# Editing a minibinder against a Bacillales helix-turn-helix protein

The surface that the binder covers is largely helical. It belongs to a helix-turn-helix protein from Bacillales, and it mixes leucine, methionine and aromatic side chains with lysines, a glutamine and a few acidic residues. The binder is an 81-residue helical miniprotein.

Target sequence: MNTPDHDFGQYLKKLRKAAGLTVNELAEKVSVSQPYISNIENGKRGAPSLKKLKKFAEPLGVSYQHLMYEAGYWDLLSSVDEKYTEGDLGATLHKKKVVFGEHELTDDDKKLVVMFLKALVEGRDN

Starting binder: SDREEAERFGRRIRRAARAIARNPGDRREVARALRELERIEREFIEAVDSMDETEEITRLVVANAFALFILRELARRLLAR

Computed backbone of the complex, before any changes:
Amino acid sequence: MNTPDHDFGQYLKKLRKAAGLTVNELAEKVSVSQPYISNIENGKRGAPSLKKLKKFAEPLGVSYQHLMYEAGYWDLLSSVDEKYTEGDLGATLHKKKVVFGEHELTDDDKKLVVMFLKALVEGRDN
Amino acid sequence: SDREEAERFGRRIRRAARAIARNPGDRREVARALRELERIEREFIEAVDSMDETEEITRLVVANAFALFILRELARRLLAR
């Protein structure tokens, strides 16, 4: 099983190659060292901070939020494994098969529902 | 403070969400909400440069970012019908 850092590194490498950029060219565009990029791609370093990650969006042709999702920032809002309680909708939506009426939810459906609910609850006052 | 600023973005986002939810078939109101969400996002992305990266602020920033993404996508899909 690959680690989260390894998975993000592979994702970054795929995006960089699809954009036609060498490691050095990407490093230049986002104002970091070449080893910084290569260490992330090889899984030796974790994903960039939010401020650095923002700089990757334009050169790679993807949204900031897609980078955040793949970098594991979404998981900061999802800790169902550590604090499961009865009635936890997030835990239910992580199951392999979830249905709504006669329709089985796709993985994309589950992600959107979880994202929407977390945004609603995390953004509340107090 | 950074917390207060992030919470203000959250309130604006939720206001736009409520506007869409009240009448998702009203194309003018959904389009207006989409334009507001786009404005919020531009301001939000700029504000990130000056915010602390403590765990508390990071969680609020991430929540706002994903809320904007989902609501803009929802609004676009409603307008495409």

At the outset, the binder's third helix lies across the target's Leu50, Met68, Tyr73, Leu77 and Phe116. Its second helix and the following loop meet the target's Lys51, Lys54 and Gln65. Each candidate is built from the working design, the best so far, and compared with it. All structures and changes in binding described here are computed, not measured.

## R11L/L60M

Taken alone, the R11L/L60M variant is predicted to bind about as tightly as the working design. Arg11, in the binder's first helix, forms a salt bridge with the target's Asp125, while Leu60 in the third helix only grazes the target's Glu122. Neither replacement keeps a steady contact, which suggests that this salt bridge is dispensable. The edits are not retained.

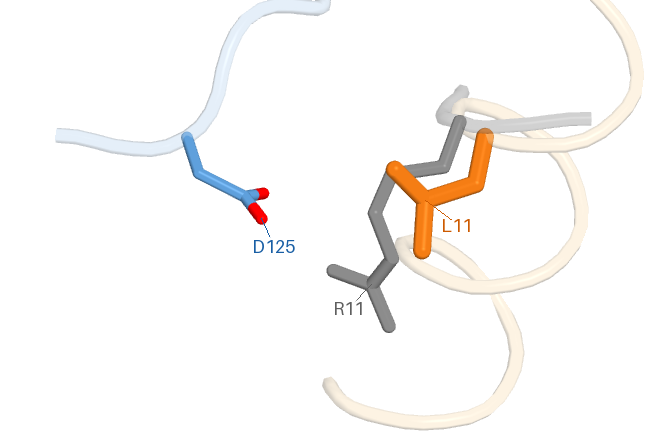
The R11L edit near the target's Asp125, with the old side chain in gray, the new one in orange and the target in blue. These views use one predicted model apiece and draw its polar contacts as dashes; the text follows the consensus of the predictions, so the two can differ.

## D49R/L71I

Due to D49R/L71I, the modelled interaction is severely undermined. Asp49, in the binder's second helix, makes a salt bridge with the target's Lys54 and a backbone hydrogen bond with its Lys51. The binder's Leu71 rests against the target's Phe116. The candidate cannot be placed reliably on the target and is dropped. Arginine beside two lysines would replace attraction with repulsion, a plausible cause, although the altered branching at position 71 may also matter.

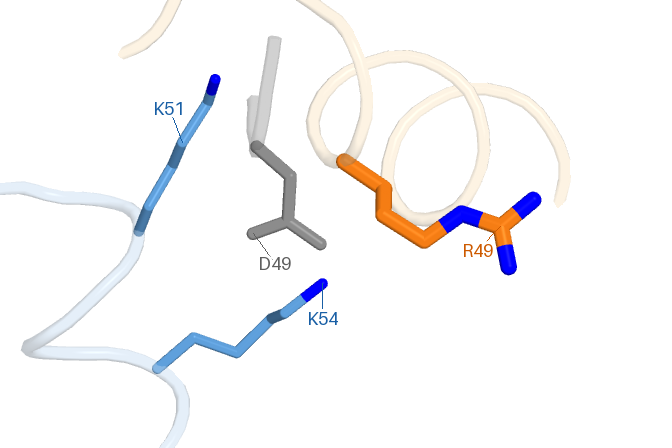
The D49R edit with the target's Lys51 and Lys54.

## E41R/E53A

The E41R/E53A variant's predicted grip on the target is far looser than before. In the working design, Glu41 of the second helix hydrogen-bonds to the target's Gln65, and the loop residue Glu53 lies along the target's Lys51 and bonds to its backbone. No dependable arrangement emerges for the candidate, so it is set aside. Removing two acids and adding a base probably suits this lysine-bearing surface poorly, but the two effects cannot be separated.

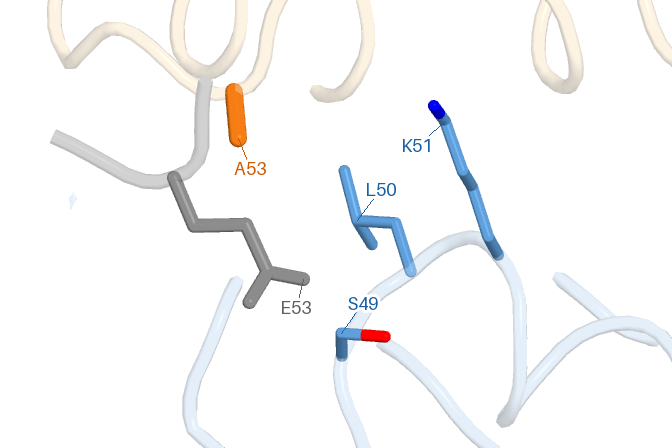
The E53A edit with the target's Ser49, Leu50 and Lys51.

## A63M

In silico, the A63M variant's affinity is on par with that of the working design. Ala63, in the binder's third helix, touches the target's Leu77 and Glu122. Methionine keeps only the Leu77 contact, and the binder settles into a different position. The longer side chain seems to be accommodated without adding useful packing, and alanine stays.

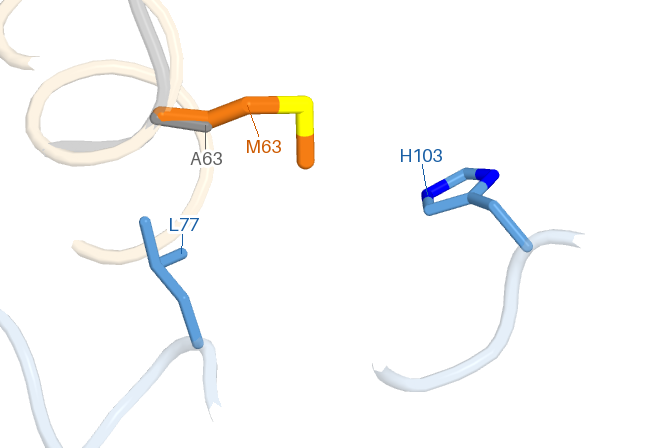
The A63M edit with the target's Leu77 and His103, the old binder laid onto the new pose.

## T58E/A63L

Under T58E/A63L, predicted binding is essentially unaffected. The binder's Thr58, in the third helix, contacts the target's Leu50 and Tyr73, whereas glutamate reaches only Leu50. Leucine at binder position 63 keeps the target's Leu77 and exchanges Glu122 for Ala119. The binder's Glu53 also loses its hydrogen bond to the target backbone. Position 63 again appears tolerant of a larger nonpolar residue, but neither edit is adopted.

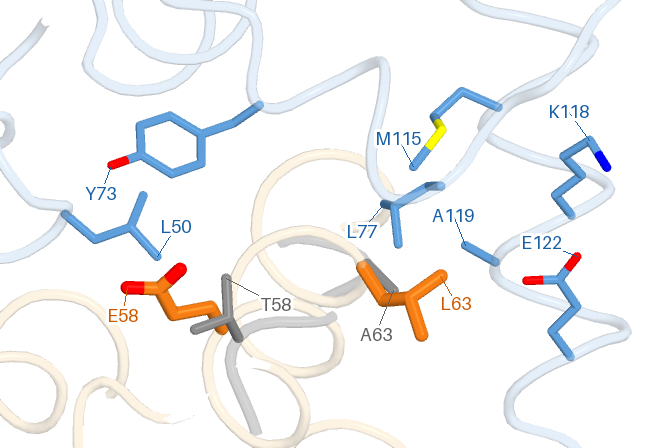
The T58E/A63L edits with the target's Leu50, Tyr73, Leu77, Met115, Lys118, Ala119 and Glu122.

## F69Y

A change is made to the binder's third helix, F69Y, and predicted binding stays about level. Phe69 leans against the target's Gln65 and His66. Tyrosine preserves both contacts and adds a hydrogen bond to His66. That bond brings no evident benefit, perhaps because it merely replaces bonds to water, and the working design keeps phenylalanine.

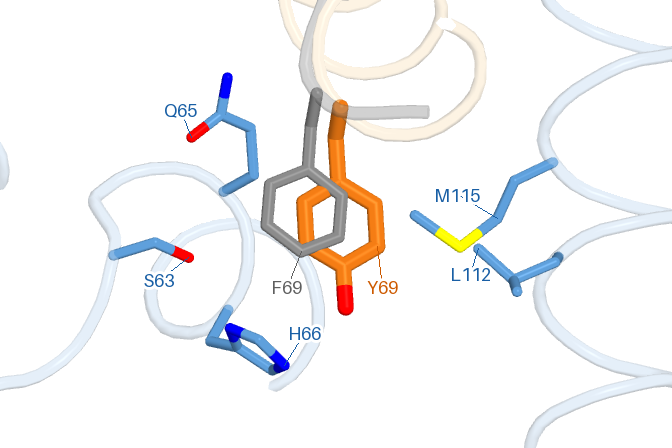
The F69Y edit with the target's Ser63, Gln65, His66, Leu112 and Met115.

## V48Q/V62Y

The V48Q/V62Y variant, taken alone, is expected to bind much less tightly than the working design. Val48 of the binder's second helix merely brushes the target's Lys51 and Tyr64, whereas Val62 of the third nestles among its Leu50, Tyr73 and Leu77. The candidate yields no trustworthy complex and is discarded. A tyrosine ring may overfill the space that valine occupies, though the polar glutamine could contribute too.

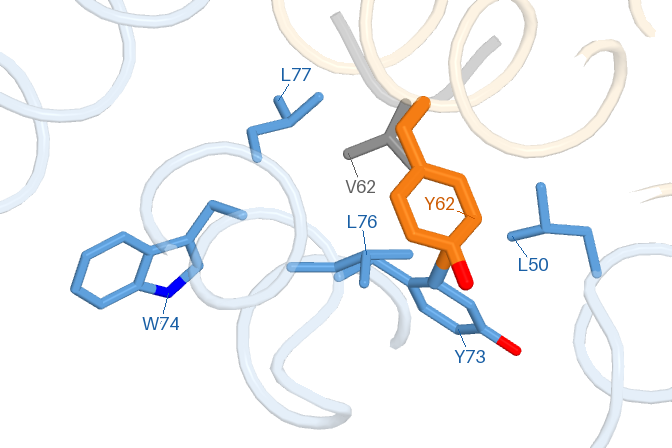
The V62Y edit with the target's Leu50, Tyr73, Trp74, Leu76 and Leu77.

## M51F/A65L

Due to M51F/A65L, the predicted interaction is reinforced. In the binder's loop, Phe51 makes the same backbone hydrogen bond to the target's Lys51 that methionine does. In the third helix, Leu65 retains alanine's contact with the target's Met68 and backbone bond to Gln65, and also reaches Tyr64.

Nearby, the binder's Ile45 now meets the target's Tyr64, and its Val62 meets Met68. Against this, the binder's Thr58 loses both of its contacts and Glu53 its bond to the target backbone. Fuller nonpolar packing around Tyr64 and Met68 is a reasonable explanation, although neither edit is tested alone. Both enter the working design.

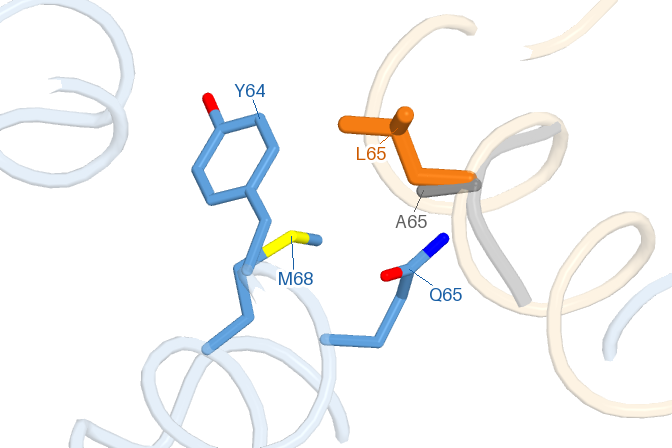
The A65L edit with the target's Tyr64, Gln65 and Met68.

## E53Y/L65E

The E53Y/L65E variant's modelled hold on the target is looser than before. Tyrosine at loop position 53 keeps glutamate's contact with the target's Lys51 and extends to Leu50. The binder's Glu65 still lies against the target's Tyr64 and Met68 and hydrogen-bonds to Gln65, while its Arg14 gains a bond to the backbone of the target's Gly123.

Contacts alone therefore do not explain the decline. It may reflect the cost of placing a carboxylate among nonpolar groups, or of removing one from beside a lysine. The working design stands.

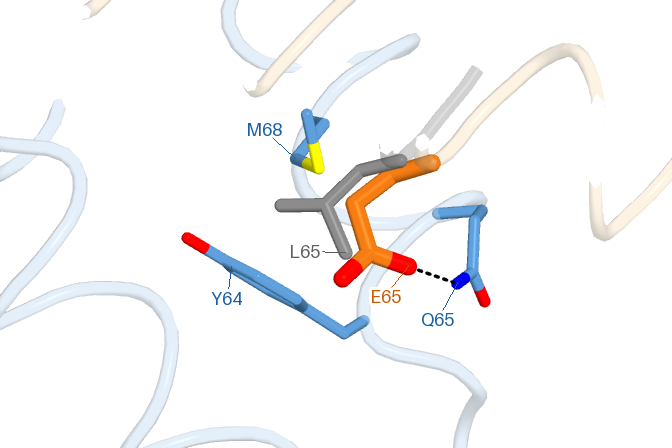
The L65E edit with the target's Tyr64, Gln65 and Met68.

## R14Y/L65A

In silico, the R14Y/L65A variant's affinity declines relative to the working design. Arg14, in the binder's first helix, has no lasting partner, whereas tyrosine there touches the target's Leu120 and Arg124. The binder's Glu7 and Ala67 also pick up contacts, with the target's Asn126 and Ala119 respectively.

Restoring alanine at position 65, however, separates both that residue and the binder's Ile45 from the target's Tyr64. This supports a role for leucine, though the accompanying R14Y leaves it unproven. The candidate is not kept.

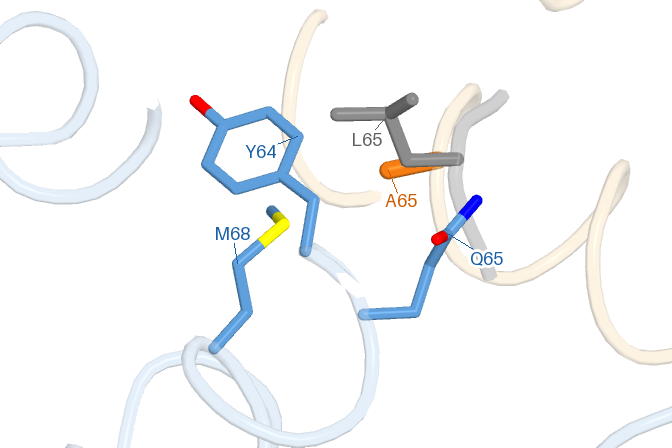
The L65A edit with the target's Tyr64, Gln65 and Met68.

## F51W/A67F

Under F51W/A67F, computed binding is much worse. The binder's Phe51 engages the target's Lys51 through a backbone bond, and Ala67, in the third helix, sits just within reach of the target's Ala119. With both enlarged, no convincing bound structure is found, and the edits are abandoned. A ring at position 67 may crowd the opposing target surface, although the tryptophan could also disturb the binder's loop.

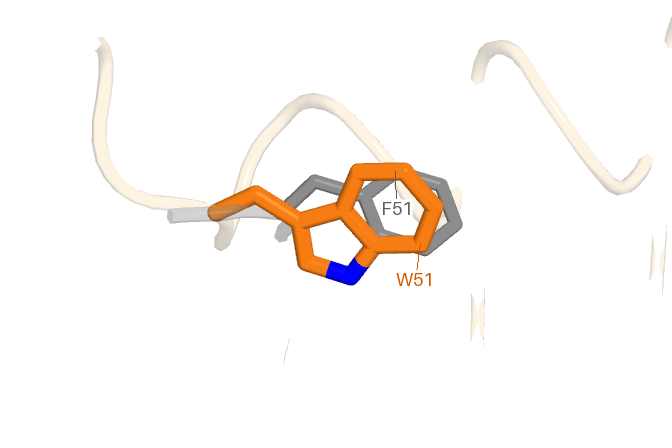
The F51W edit, with no target residue close enough to be drawn.

## R59K/A67W

The binder's third helix receives R59K/A67W, and the predicted outcome is a steep decline in binding. Arg59 hydrogen-bonds to the backbone of the target's Leu76 and pairs with its Glu122. Lysine conserves the charge but has less reach and fewer hydrogen-bond donors. Tryptophan again puts a large ring where Ala67 faces the target's Ala119.

This candidate also lacks a credible placement and is dropped. Two such results point toward limited room at position 67, though each involves a second edit.

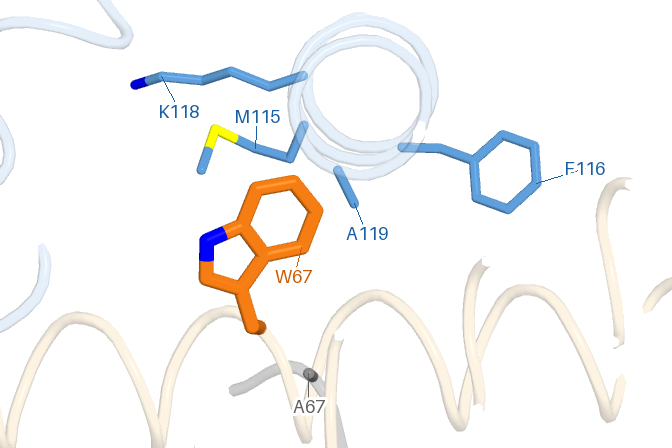
The A67W edit with the target's Met115, Phe116, Lys118 and Ala119.

## F69H

Taken alone, the F69H variant may well bind less tightly than the working design, according to the prediction. Histidine keeps phenylalanine's contact with the target's Gln65 but loses His66, and the binder moves on the surface. Its Leu65 gives up the backbone bond to Gln65 and its Leu71 leaves the target's Phe116, while its Glu53 gains a hydrogen bond to the target's Ser49. These wider losses may matter more than the local one. The edit is not carried forward.

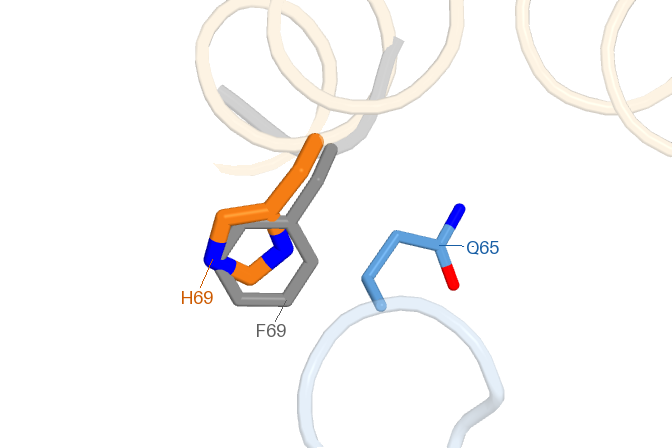
The F69H edit with the target's Gln65, the old binder laid onto the new pose.

## V62I/L65D

Due to V62I/L65D, the computed interaction is greatly weakened. The binder's Val62 is now surrounded by the target's Leu50, Met68, Tyr73 and Leu77, and its Leu65 covers Tyr64 and Met68. The candidate's position on the target becomes uncertain, and it is set aside. Aspartate is short, charged and unfavorable in helices, so it probably substitutes poorly for leucine. Isoleucine's extra carbon could also strain the fit at position 62.

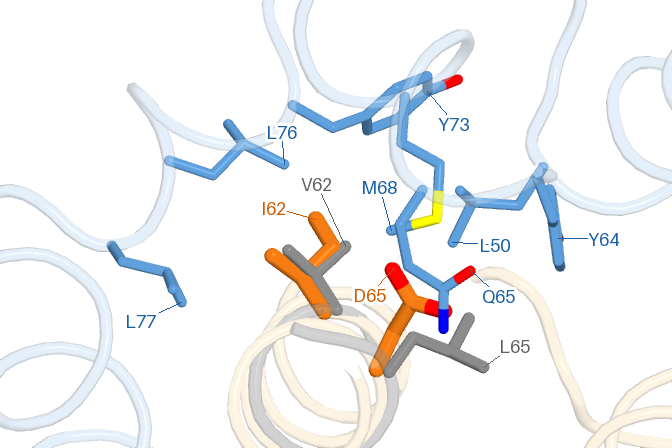
The V62I/L65D edits with the target's Leu50, Tyr64, Gln65, Met68, Tyr73, Leu76 and Leu77, the variant laid onto the earlier design's pose.

## E41N

The E41N variant's predicted grip on the target is tighter than before. Asparagine, in the binder's second helix, preserves glutamate's hydrogen bond to the target's Gln65 with a shorter, neutral side chain. Farther away, the binder's Arg14 comes against the target's Leu120, and its Ile70 against Leu112.

A neutral amide may partner glutamine at a lower cost in shed water, and the position evidently needs no negative charge. As the only edit, E41N can take the credit, and it joins the working design.

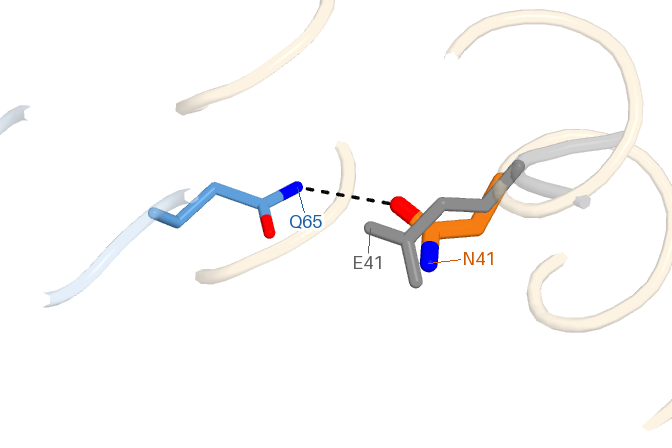
The E41N edit with the target's Gln65.

## F69A/L78A

In silico, the F69A/L78A variant's affinity improves over the working design. Alanine at position 69 still touches the target's Gln65 but no longer His66. Position 78, late in the third helix, has no steady target contact before or after. The binder repositions, and its Ala17 loses contact with the target's Phe116.

The contacts offer no clear reason for the gain. Removing the ring may let the helix seat differently, which histidine's loss of His66 does not usefully achieve, or L78A may act through the binder's own fold. Both edits are carried forward.

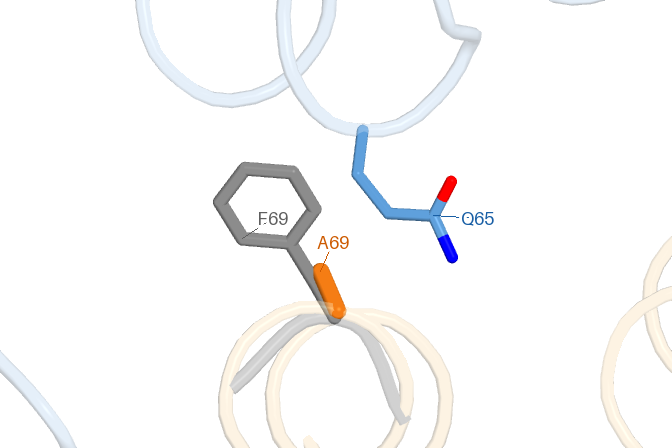
The F69A edit with the target's Gln65, the old binder laid onto the new pose.

## D49I/A69D

Under D49I/A69D, predicted binding is far worse. Isoleucine cannot reproduce the salt bridge between the binder's Asp49 and the target's Lys54, and aspartate introduces a charge where the binder's Ala69 rests against the target's Gln65. No reliable complex results, and the working design is unchanged. Either edit could be responsible, but this is the second sharp decline to accompany replacement of Asp49.

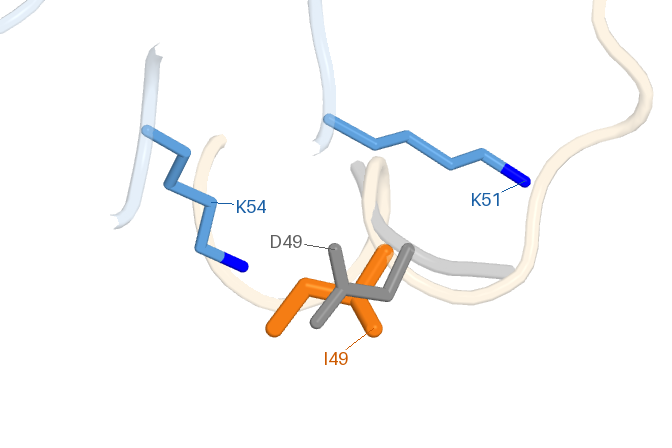
The D49I edit with the target's Lys51 and Lys54, the variant laid onto the earlier design's pose.

## The design with E41N/M51F/A65L/F69A/L78A

The best design overall carries E41N/M51F/A65L/F69A/L78A. It is predicted to bind far better than the starting binder, and its interface is modelled with confidence.

Final binder: SDREEAERFGRRIRRAARAIARNPGDRREVARALRELERINREFIEAVDSFDETEEITRLVVANLFALAILRELARRALAR

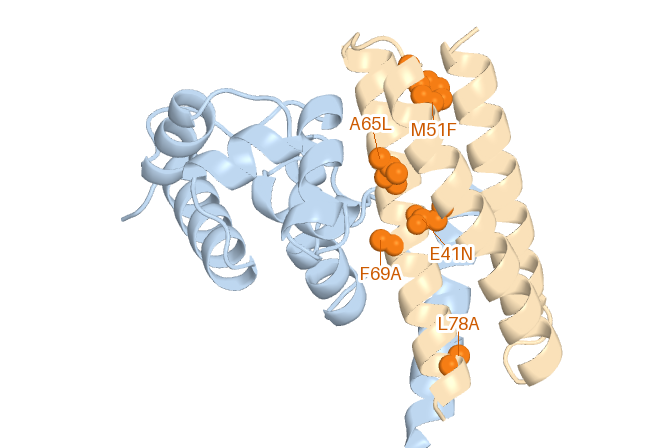
The whole final complex, with the target in pale blue, the binder in pale orange and the side chains that differ from the start as orange spheres.

The predictions favor a nonpolar face on the binder's third helix. Val61 and Val62 cover the target's Leu50, with Val62 also meeting Met68, Tyr73 and Leu77. The binder's Leu65 and the second helix's Ile45 share the target's Tyr64. Binder residues Phe66 and Ile70 adjoin the target's Trp74, and Leu71 meets its Phe116, although Ile45, Val61, Phe66 and Ile70 are never varied.

Beside this face, the predictions favor a neutral amide at binder position 41 for the target's Gln65, and acids at 49 and 53 for its Lys54 and Lys51. Binder position 51 contributes a backbone bond with either methionine or phenylalanine. Position 69 can be as small as alanine, while position 63 accepts larger nonpolar residues without gain.

The changes to avoid are histidine at binder position 69 and, less certainly because they come in paired edits, loss of the acids at 49 and 53, extra bulk at 62, large rings at 67, and acids at 65 or 69. Overall, the predictions favor closely fitted nonpolar side chains bordered by polar partners for the target's lysines and glutamine.